A glycine sits in a helix at the centre of this site, and its lack of a side chain leaves an opening among leucines and a methionine. The target is an anti-anti-sigma factor from Alphaproteobacteria, possibly just one domain of it, and the binder is a nanobody. The structures and the direction of each binding change are computed predictions, unconfirmed by measurement.

Target sequence: MIRLEESFLRVVMWLPESFDFRLRREFLMIYQNRPPETFYKIDFRAVTSIDSSALGMLLLMRSYCGEGNARIRLVHCNERIRKILKTALFDEYFDMT

Starting nanobody: QVQLQESGGGLVQAGGSLRLSCAASGSGVRLNGVGWYRQAPGKQREFVAISYDGGASFAGSVKGRFTISRDNAKNTVYLQMNSLEPEDTAVYYCNVLKDLVLYWGQGTQVTVSA

Here is the predicted structure of the unmutated complex.
Amino acid sequence: MIRLEESFLRVVMWLPESFDFRLRREFLMIYQNRPPETFYKIDFRAVTSIDSSALGMLLLMRSYCGEGNARIRLVHCNERIRKILKTALFDEYFDMT
Amino acid sequence: QVQLQESGGGLVQAGGSLRLSCAASGSGVRLNGVGWYRQAPGKQREFVAISYDGGASFAGSVKGRFTISRDNAKNTVYLQMNSLEPEDTAVYYCNVLKDLVLYWGQGTQVTVSA
Repeated sequence: MIRLEESFLRVVMWLPESFDFRLRREFLMIYQNRPPETFYKIDFRAVTSIDSSALGMLLLMRSYCGEGNARIRLVHCNERIRKILKTALFDEYFDMT
Repeated sequence: QVQLQESGGGLVQAGGSLRLSCAASGSGVRLNGVGWYRQAPGKQREFVAISYDGGASFAGSVKGRFTISRDNAKNTVYLQMNSLEPEDTAVYYCNVLKDLVLYWGQGTQVTVSA
């Protein structure tokens, strides 16, 4: 479901159309066995649907990666997804360029 | 449309406990997850906890002290806050994401005295 491109301490994650609770195990397995200092770029270009579990999955990942030291970048969110994330204060917790 | 109402806030001494409730109402609403946020005077609103089917995630500052439970029959989520500290003083809000809309409650005041 989630397509990965990996190199040393760098992972690109390509999310599917629905980013929701069904991905929670797959999402966790991507980061839980890597060093917390790994850089992650999470690509939302296919994403048209998210739920509250998706928000929780991102926040849990941030906690594992060191909170304010986490190297997580969210890219290519469409306008609707971007608005939801901003309203949930994710632009304060994540690099959303 | 979803309406959320927080309750259970109040004044408590440091070291004490409170249980907050987030009750959802509206047209056939079922909560798949509830986020909890708080805003202290003069500060930005911050994430506290989020529940979902199969688990919960917590901010580092409250991990181990706060827990979440759910009563699906009452469409209510509970935030159990133990070992409260003055720094936990804030208005606590719950929210849910439904049909790509983020709904917020009106908030409940929690005050922790030294």

Numbering runs sequentially along each chain, with no antibody scheme, and every swap is in the binder. At the start, its CDR2 loop lies against the helix carrying target Gly56. CDR3 reaches target Ile50, Arg80 and Ile84, while the framework covers target Ala88, Leu89 and Tyr93.

What does Tyr52Phe+Leu100Ser do to this starting design? It is predicted to boost binding greatly and becomes the current lead. In CDR2, Tyr52 rested only on target Ser53, whereas Phe52 also reaches Gly56, Met57 and Leu60, a greasy patch that plausibly suits a ring with no hydroxyl. In CDR3, Ser100 trades packing against target Arg80 and Ile84 for hydrogen bonds to Thr48, Ile50 and Arg80. Binder Asp53 also gains a salt bridge to target Arg24. The swaps came together, so neither can claim the credit.

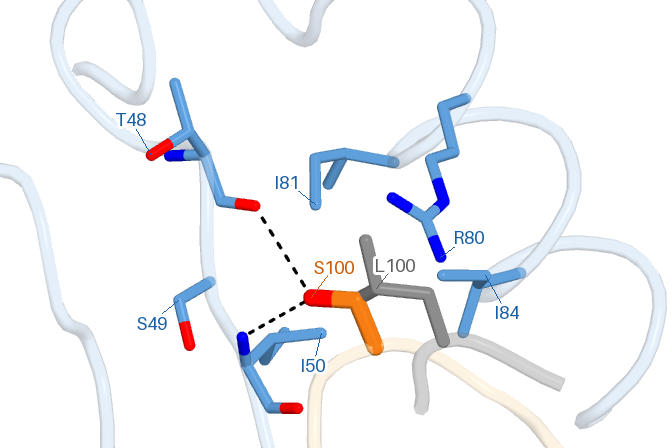
Leu100Ser beside target Thr48, Ile50, Arg80 and Ile84, with the old side chain gray, the new one orange and target residues blue. Throughout, dashed lines are the polar contacts of just the one model drawn; the text goes by what most predictions agree on, which may be fewer bonds.

How does the current lead respond to Ile50Lys+Ser100Gly? The modelled interaction gets much weaker, and no reliable pose emerges. Binder Ile50, in CDR2, lay on target Leu55, Gly56 and Leu59, where a charge would probably be costly to bury. Glycine also removes the hydroxyl of Ser100.

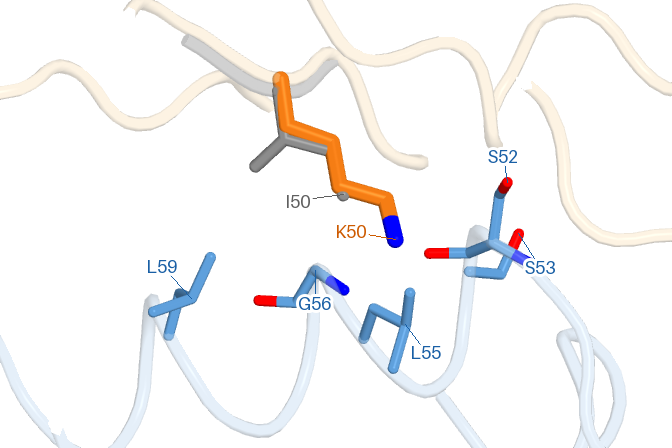
Ile50Lys, laid onto the earlier pose, near target Leu55, Gly56 and Leu59.

What about Ala59Gly+Ser100Arg? This design ranks far lower, with its placement uncertain. Binder Ala59 only grazed target Tyr93, so little contact was at stake there. Arginine may be too long to replace Ser100 against the target backbone, and it brings positive charge near target Arg80.

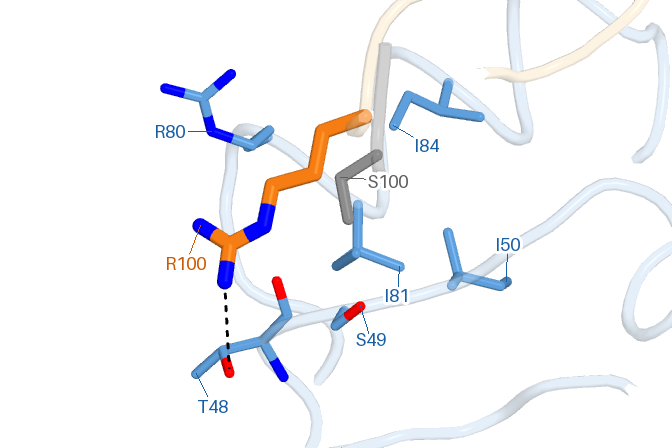
Ser100Arg near target Thr48, Ile50 and Arg80.

Where does Ala56Ile+Ser57Met, a pair in CDR2, leave things? It is predicted to diminish binding. Met57 settles against target Leu59, Leu60 and Ser63, where serine only brushed the leucines, but Ile56 loses alanine's faint touch on Leu60. The salt bridges from binder Asp53 to target Arg24 and binder Lys63 to target Glu67 both vanish, so a local gain may be outweighed by losses around it.

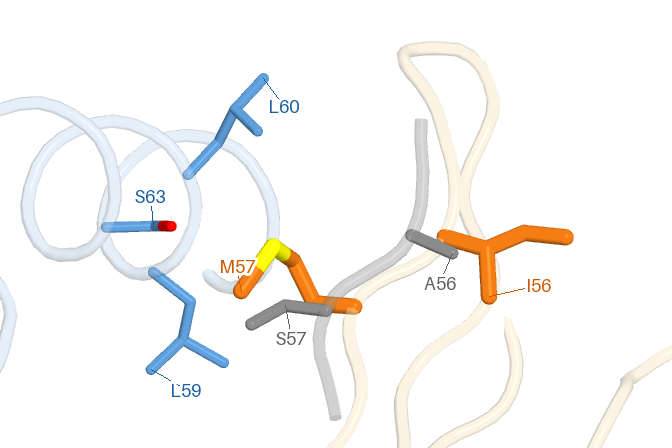
Ala56Ile+Ser57Met beside target Leu59, Leu60 and Ser63.

How does Phe52Thr+Leu97Tyr fare? Predicted binding falls sharply, and the complex cannot be modelled with confidence. Threonine is probably too short to cover the patch under Phe52. Leu97, in CDR3, nestled among target Ile50, Asp51, Ser52, Leu55 and Ile84, a space that a tyrosine ring may overfill.

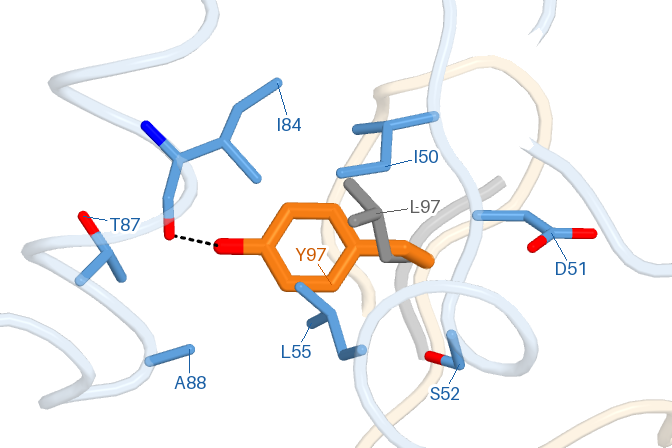
Leu97Tyr among target Ile50, Asp51, Ser52, Leu55 and Ile84.

And Ala56Tyr+Leu97Asn? It ranks far below the current lead, without a dependable pose. Asparagine is close to leucine in size, but its polar amide seems a poor match for target Ile50, Leu55 and Ile84. Tyr56 also adds bulk where alanine just met target Leu60, so the cause is unresolved.

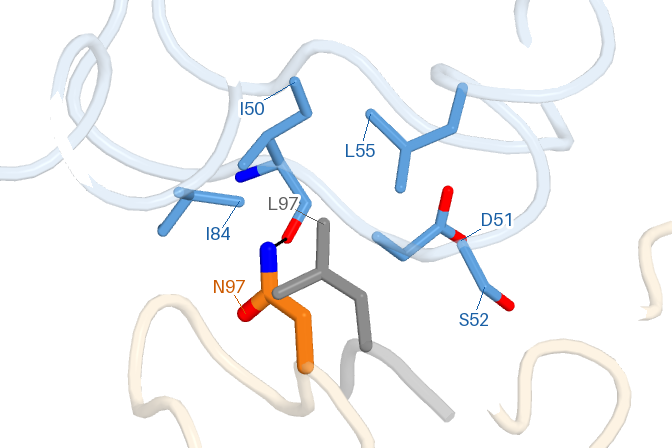
Leu97Asn near target Ile50, Leu55 and Ile84.

What follows from Ile50Leu+Phe52Tyr, two chemically conservative swaps? The modelled interaction gets much weaker. Binder Leu50 keeps target Leu55 and Leu59 but loses Gly56. Tyr52 keeps target Gly56 and Leu60 but loses Ser53 and Met57. This helix face appears sensitive to details as fine as a moved branch or an added hydroxyl.

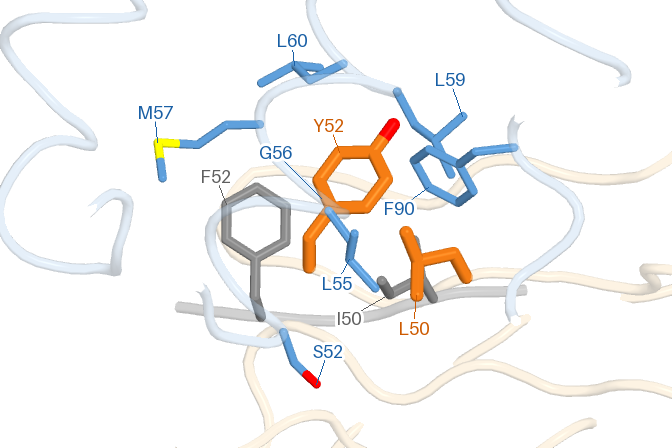
Ile50Leu+Phe52Tyr against target Leu55, Gly56, Met57, Leu59 and Leu60.

What is the effect of Ile50Tyr+Asp53Gly+Ser100Glu? The trio is predicted to diminish binding greatly. Binder Tyr50 touches the same three residues as isoleucine did, but Gly53 cannot form the salt bridge to target Arg24. Glu100 lies against target Arg80 without a salt bridge and gives up serine's hydrogen bonds. Those polar losses may contribute.

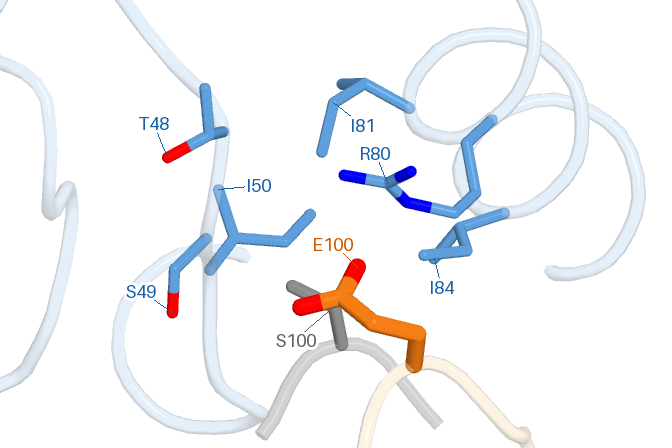
Ser100Glu near target Thr48, Ile50 and Arg80.

How do two nonpolar swaps in CDR3, Leu97Phe+Leu102Met, turn out? The design ranks far lower and yields no trustworthy pose. Phenylalanine preserves the greasiness of Leu97, which hints that shape matters too, although replacing the leucine that rested on target Thr87 could also be responsible.

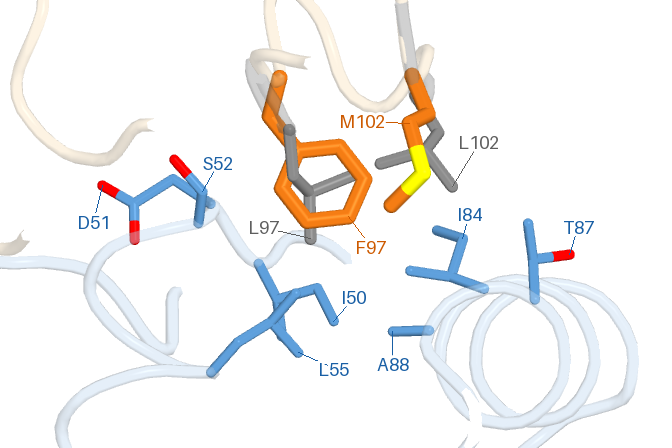
Leu97Phe+Leu102Met near target Ile50, Leu55, Ile84 and Thr87.

What happens with Arg30Ser+Gly54Asp? Binding is expected to be much weaker. Position 30, in CDR1, has no lasting contact before or after. Gly54 in CDR2 skimmed target Leu60, whereas Asp54 meets Phe21 and forms salt bridges with Arg24 and Arg25. But the pose shifts, and framework Tyr37 loses its hold on target Ala88 and Leu89. The new charge pairs apparently do not repay that loss.

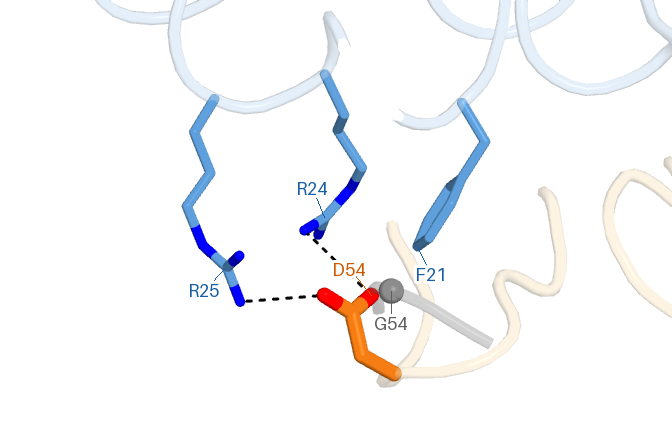
Gly54Asp near target Phe21, Arg24 and Arg25, with the old binder laid onto the new pose.

What does the model make of Gly33Glu+Ile50Lys? The interaction gets far weaker, and the docking is unreliable. The backbone of Gly33, in CDR1, hydrogen-bonded to target Ser52, an approach that a long side chain could obstruct. Lysine again brings charge to the target's leucines, though it is never tested alone.

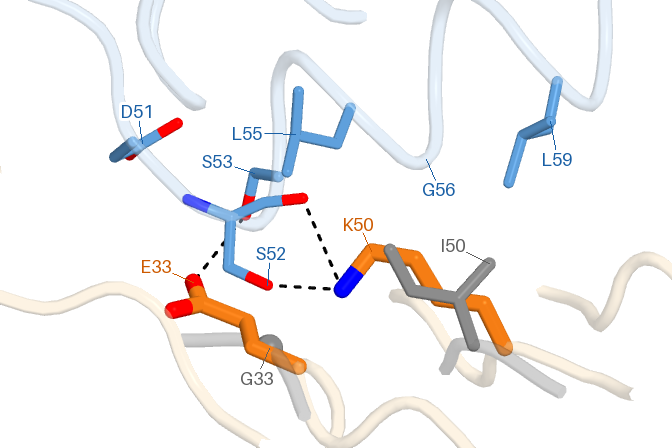
Gly33Glu+Ile50Lys near target Ser52, Leu55, Gly56 and Leu59.

Where does Leu31Ile+Lys98Glu rank? Higher, and it becomes the current lead. Neither old residue, in CDR1 or CDR3, held a persistent contact. Ile31 still has none, and Glu98 only grazes target Ile50. Binder Asp99 gains a hydrogen bond to target Ser49, while binder Ile50 loses target Leu59. These contacts do not clearly explain the gain.

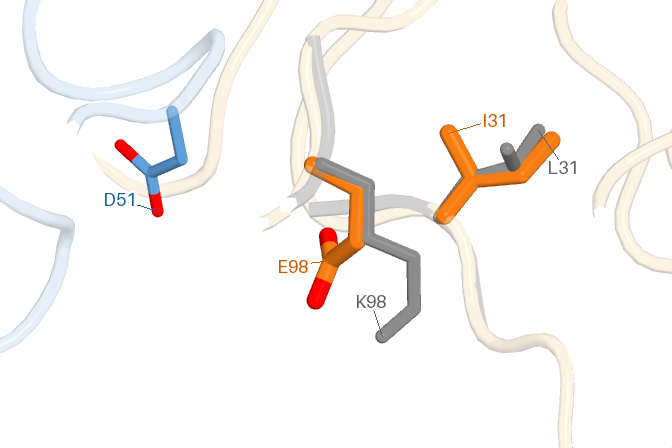
Leu31Ile+Lys98Glu, shown with target Asp51.

How does this new lead take Asp53Tyr+Ala59Phe+Leu97Thr? The swaps are predicted to diminish binding greatly. Binder Phe59 gains packing against target Leu59 and Tyr93, but Tyr53 loses the salt bridge to target Arg24. Thr97 keeps its backbone hydrogen bonds to target Ser52 yet no longer reaches Leu55 or Ile84, suggesting that those bonds cannot substitute for leucine's reach.

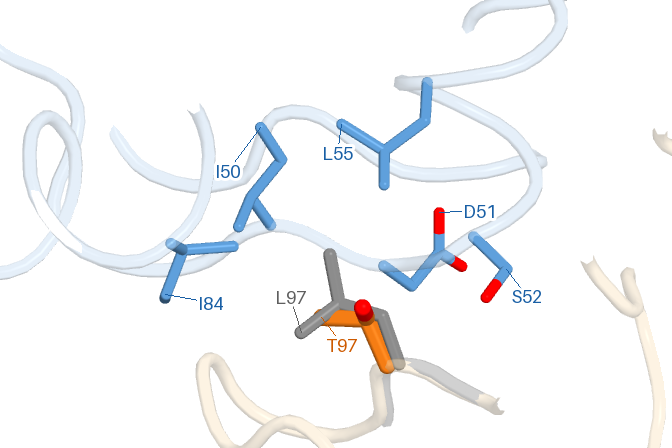
Leu97Thr near target Ile50, Ser52, Leu55 and Ile84.

What comes of Val34Met+Ser57Thr+Leu100 restored, that is, Val34Met+Ser57Thr+Ser100Leu? The modelled interaction gets stronger, and this design becomes the current lead. Met34 in CDR1 just brushes target Ser52, as valine did. Thr57, one methyl larger than serine, now sits firmly on target Leu59 and Leu60. Leu100 exchanges serine's hydrogen bonds for packing against target Ser49, Arg80 and Ile84. Binder Asn32 gains a hydrogen bond to target Asp51, while the Arg24 salt bridge disappears. So neither that bridge nor Ser100 seems essential, and Phe52 looks the likelier source of the first gain.

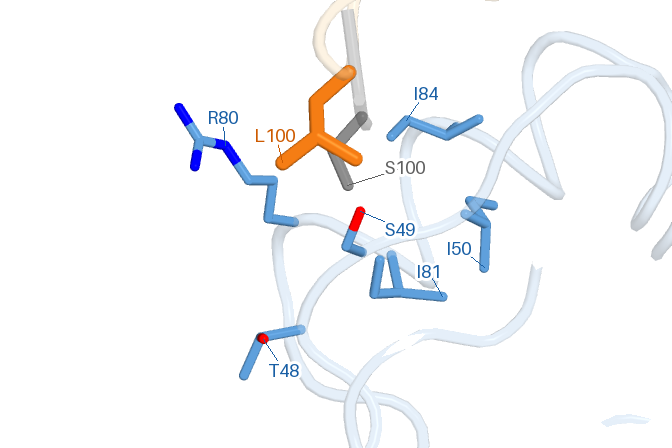
Ser100Leu beside target Ser49, Arg80 and Ile84.

What about adding rings with Gly33His+Val96Trp? The design ranks far lower. His33 presses on target Ser52 and Ser53 in place of glycine's backbone hydrogen bond, and Trp96 in CDR3 grazes Ser52 just as valine did. Binder Asn32 loses its bonds to target Asp51 and Ser53, and Phe52 loses target Met57. The added bulk may push the loops out of place.

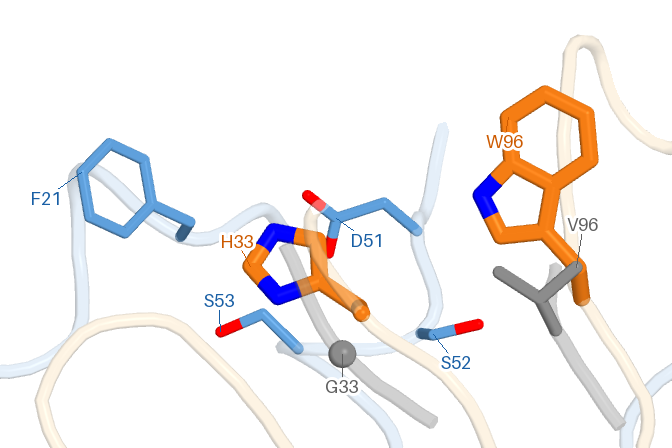
Gly33His+Val96Trp near target Asp51, Ser52 and Ser53.

And how does Gly33Pro+Phe52Tyr+Leu102Phe compare? Predicted binding drops steeply. Proline lies against target Ser52 and Ser53 but has no backbone NH to donate, and binder Asn32 again loses its hydrogen bonds. Tyr52 retains only target Gly56 of phenylalanine's four partners. Phe102 trades target Ala88 for Leu55 and Ile84, which apparently does not compensate.

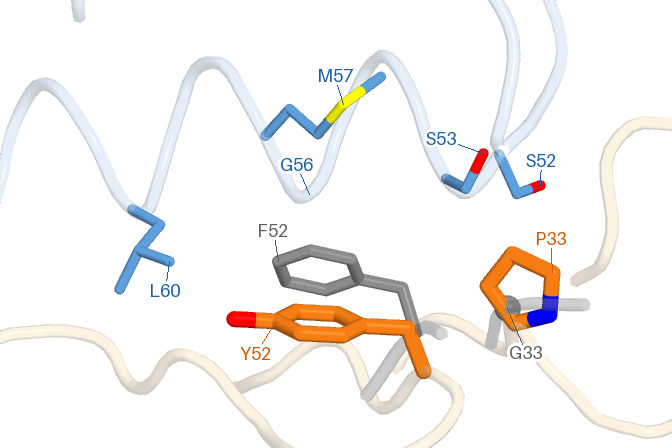
Gly33Pro+Phe52Tyr near target Ser52, Ser53, Gly56, Met57 and Leu60.

The best design overall carries Leu31Ile+Val34Met+Tyr52Phe+Ser57Thr+Lys98Glu, with position 100 back at leucine. It ranks far higher than the start, and its interface is predicted with confidence.

Final nanobody: QVQLQESGGGLVQAGGSLRLSCAASGSGVRINGMGWYRQAPGKQREFVAISFDGGATFAGSVKGRFTISRDNAKNTVYLQMNSLEPEDTAVYYCNVLEDLVLYWGQGTQVTVSA

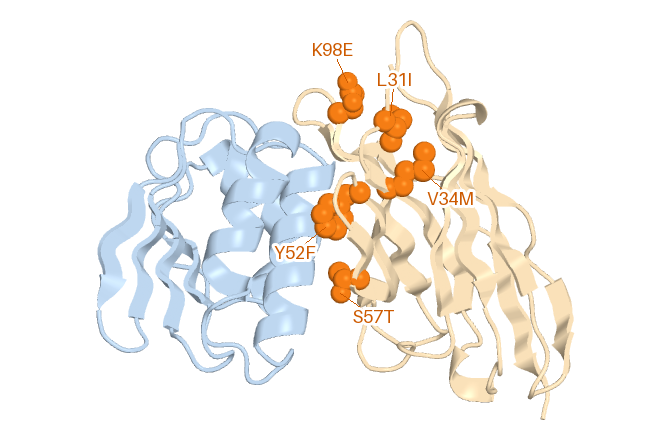
The whole final complex, with the target pale blue, the binder pale orange and side chains that differ from the start as orange spheres.

Although every swap was tested in company, the predictions favor closely fitted nonpolar side chains on this target. Over the helix around target Gly56, they favor binder Phe52 and Ile50, with Thr57 on the neighbouring leucines. In CDR3, they favor Leu97 between target Ile50, Leu55 and Ile84, with Leu102 on Thr87 and Ala88. Binder position 100 accommodates either a packing leucine or a hydrogen-bonding serine. They also favor keeping binder Gly33 and Asn32 close to the target's stretch from Asp51 to Ser53, and framework Tyr37 and Phe47 on target Ala88, Leu89, Leu59 and Tyr93.

The predictions argue against charge at binder positions 50 and 100, any side chain tried at 33, tyrosine or threonine at 52, and aromatic or polar replacements at 97. Salt bridges at the rim appear less valuable than keeping the nonpolar centre seated.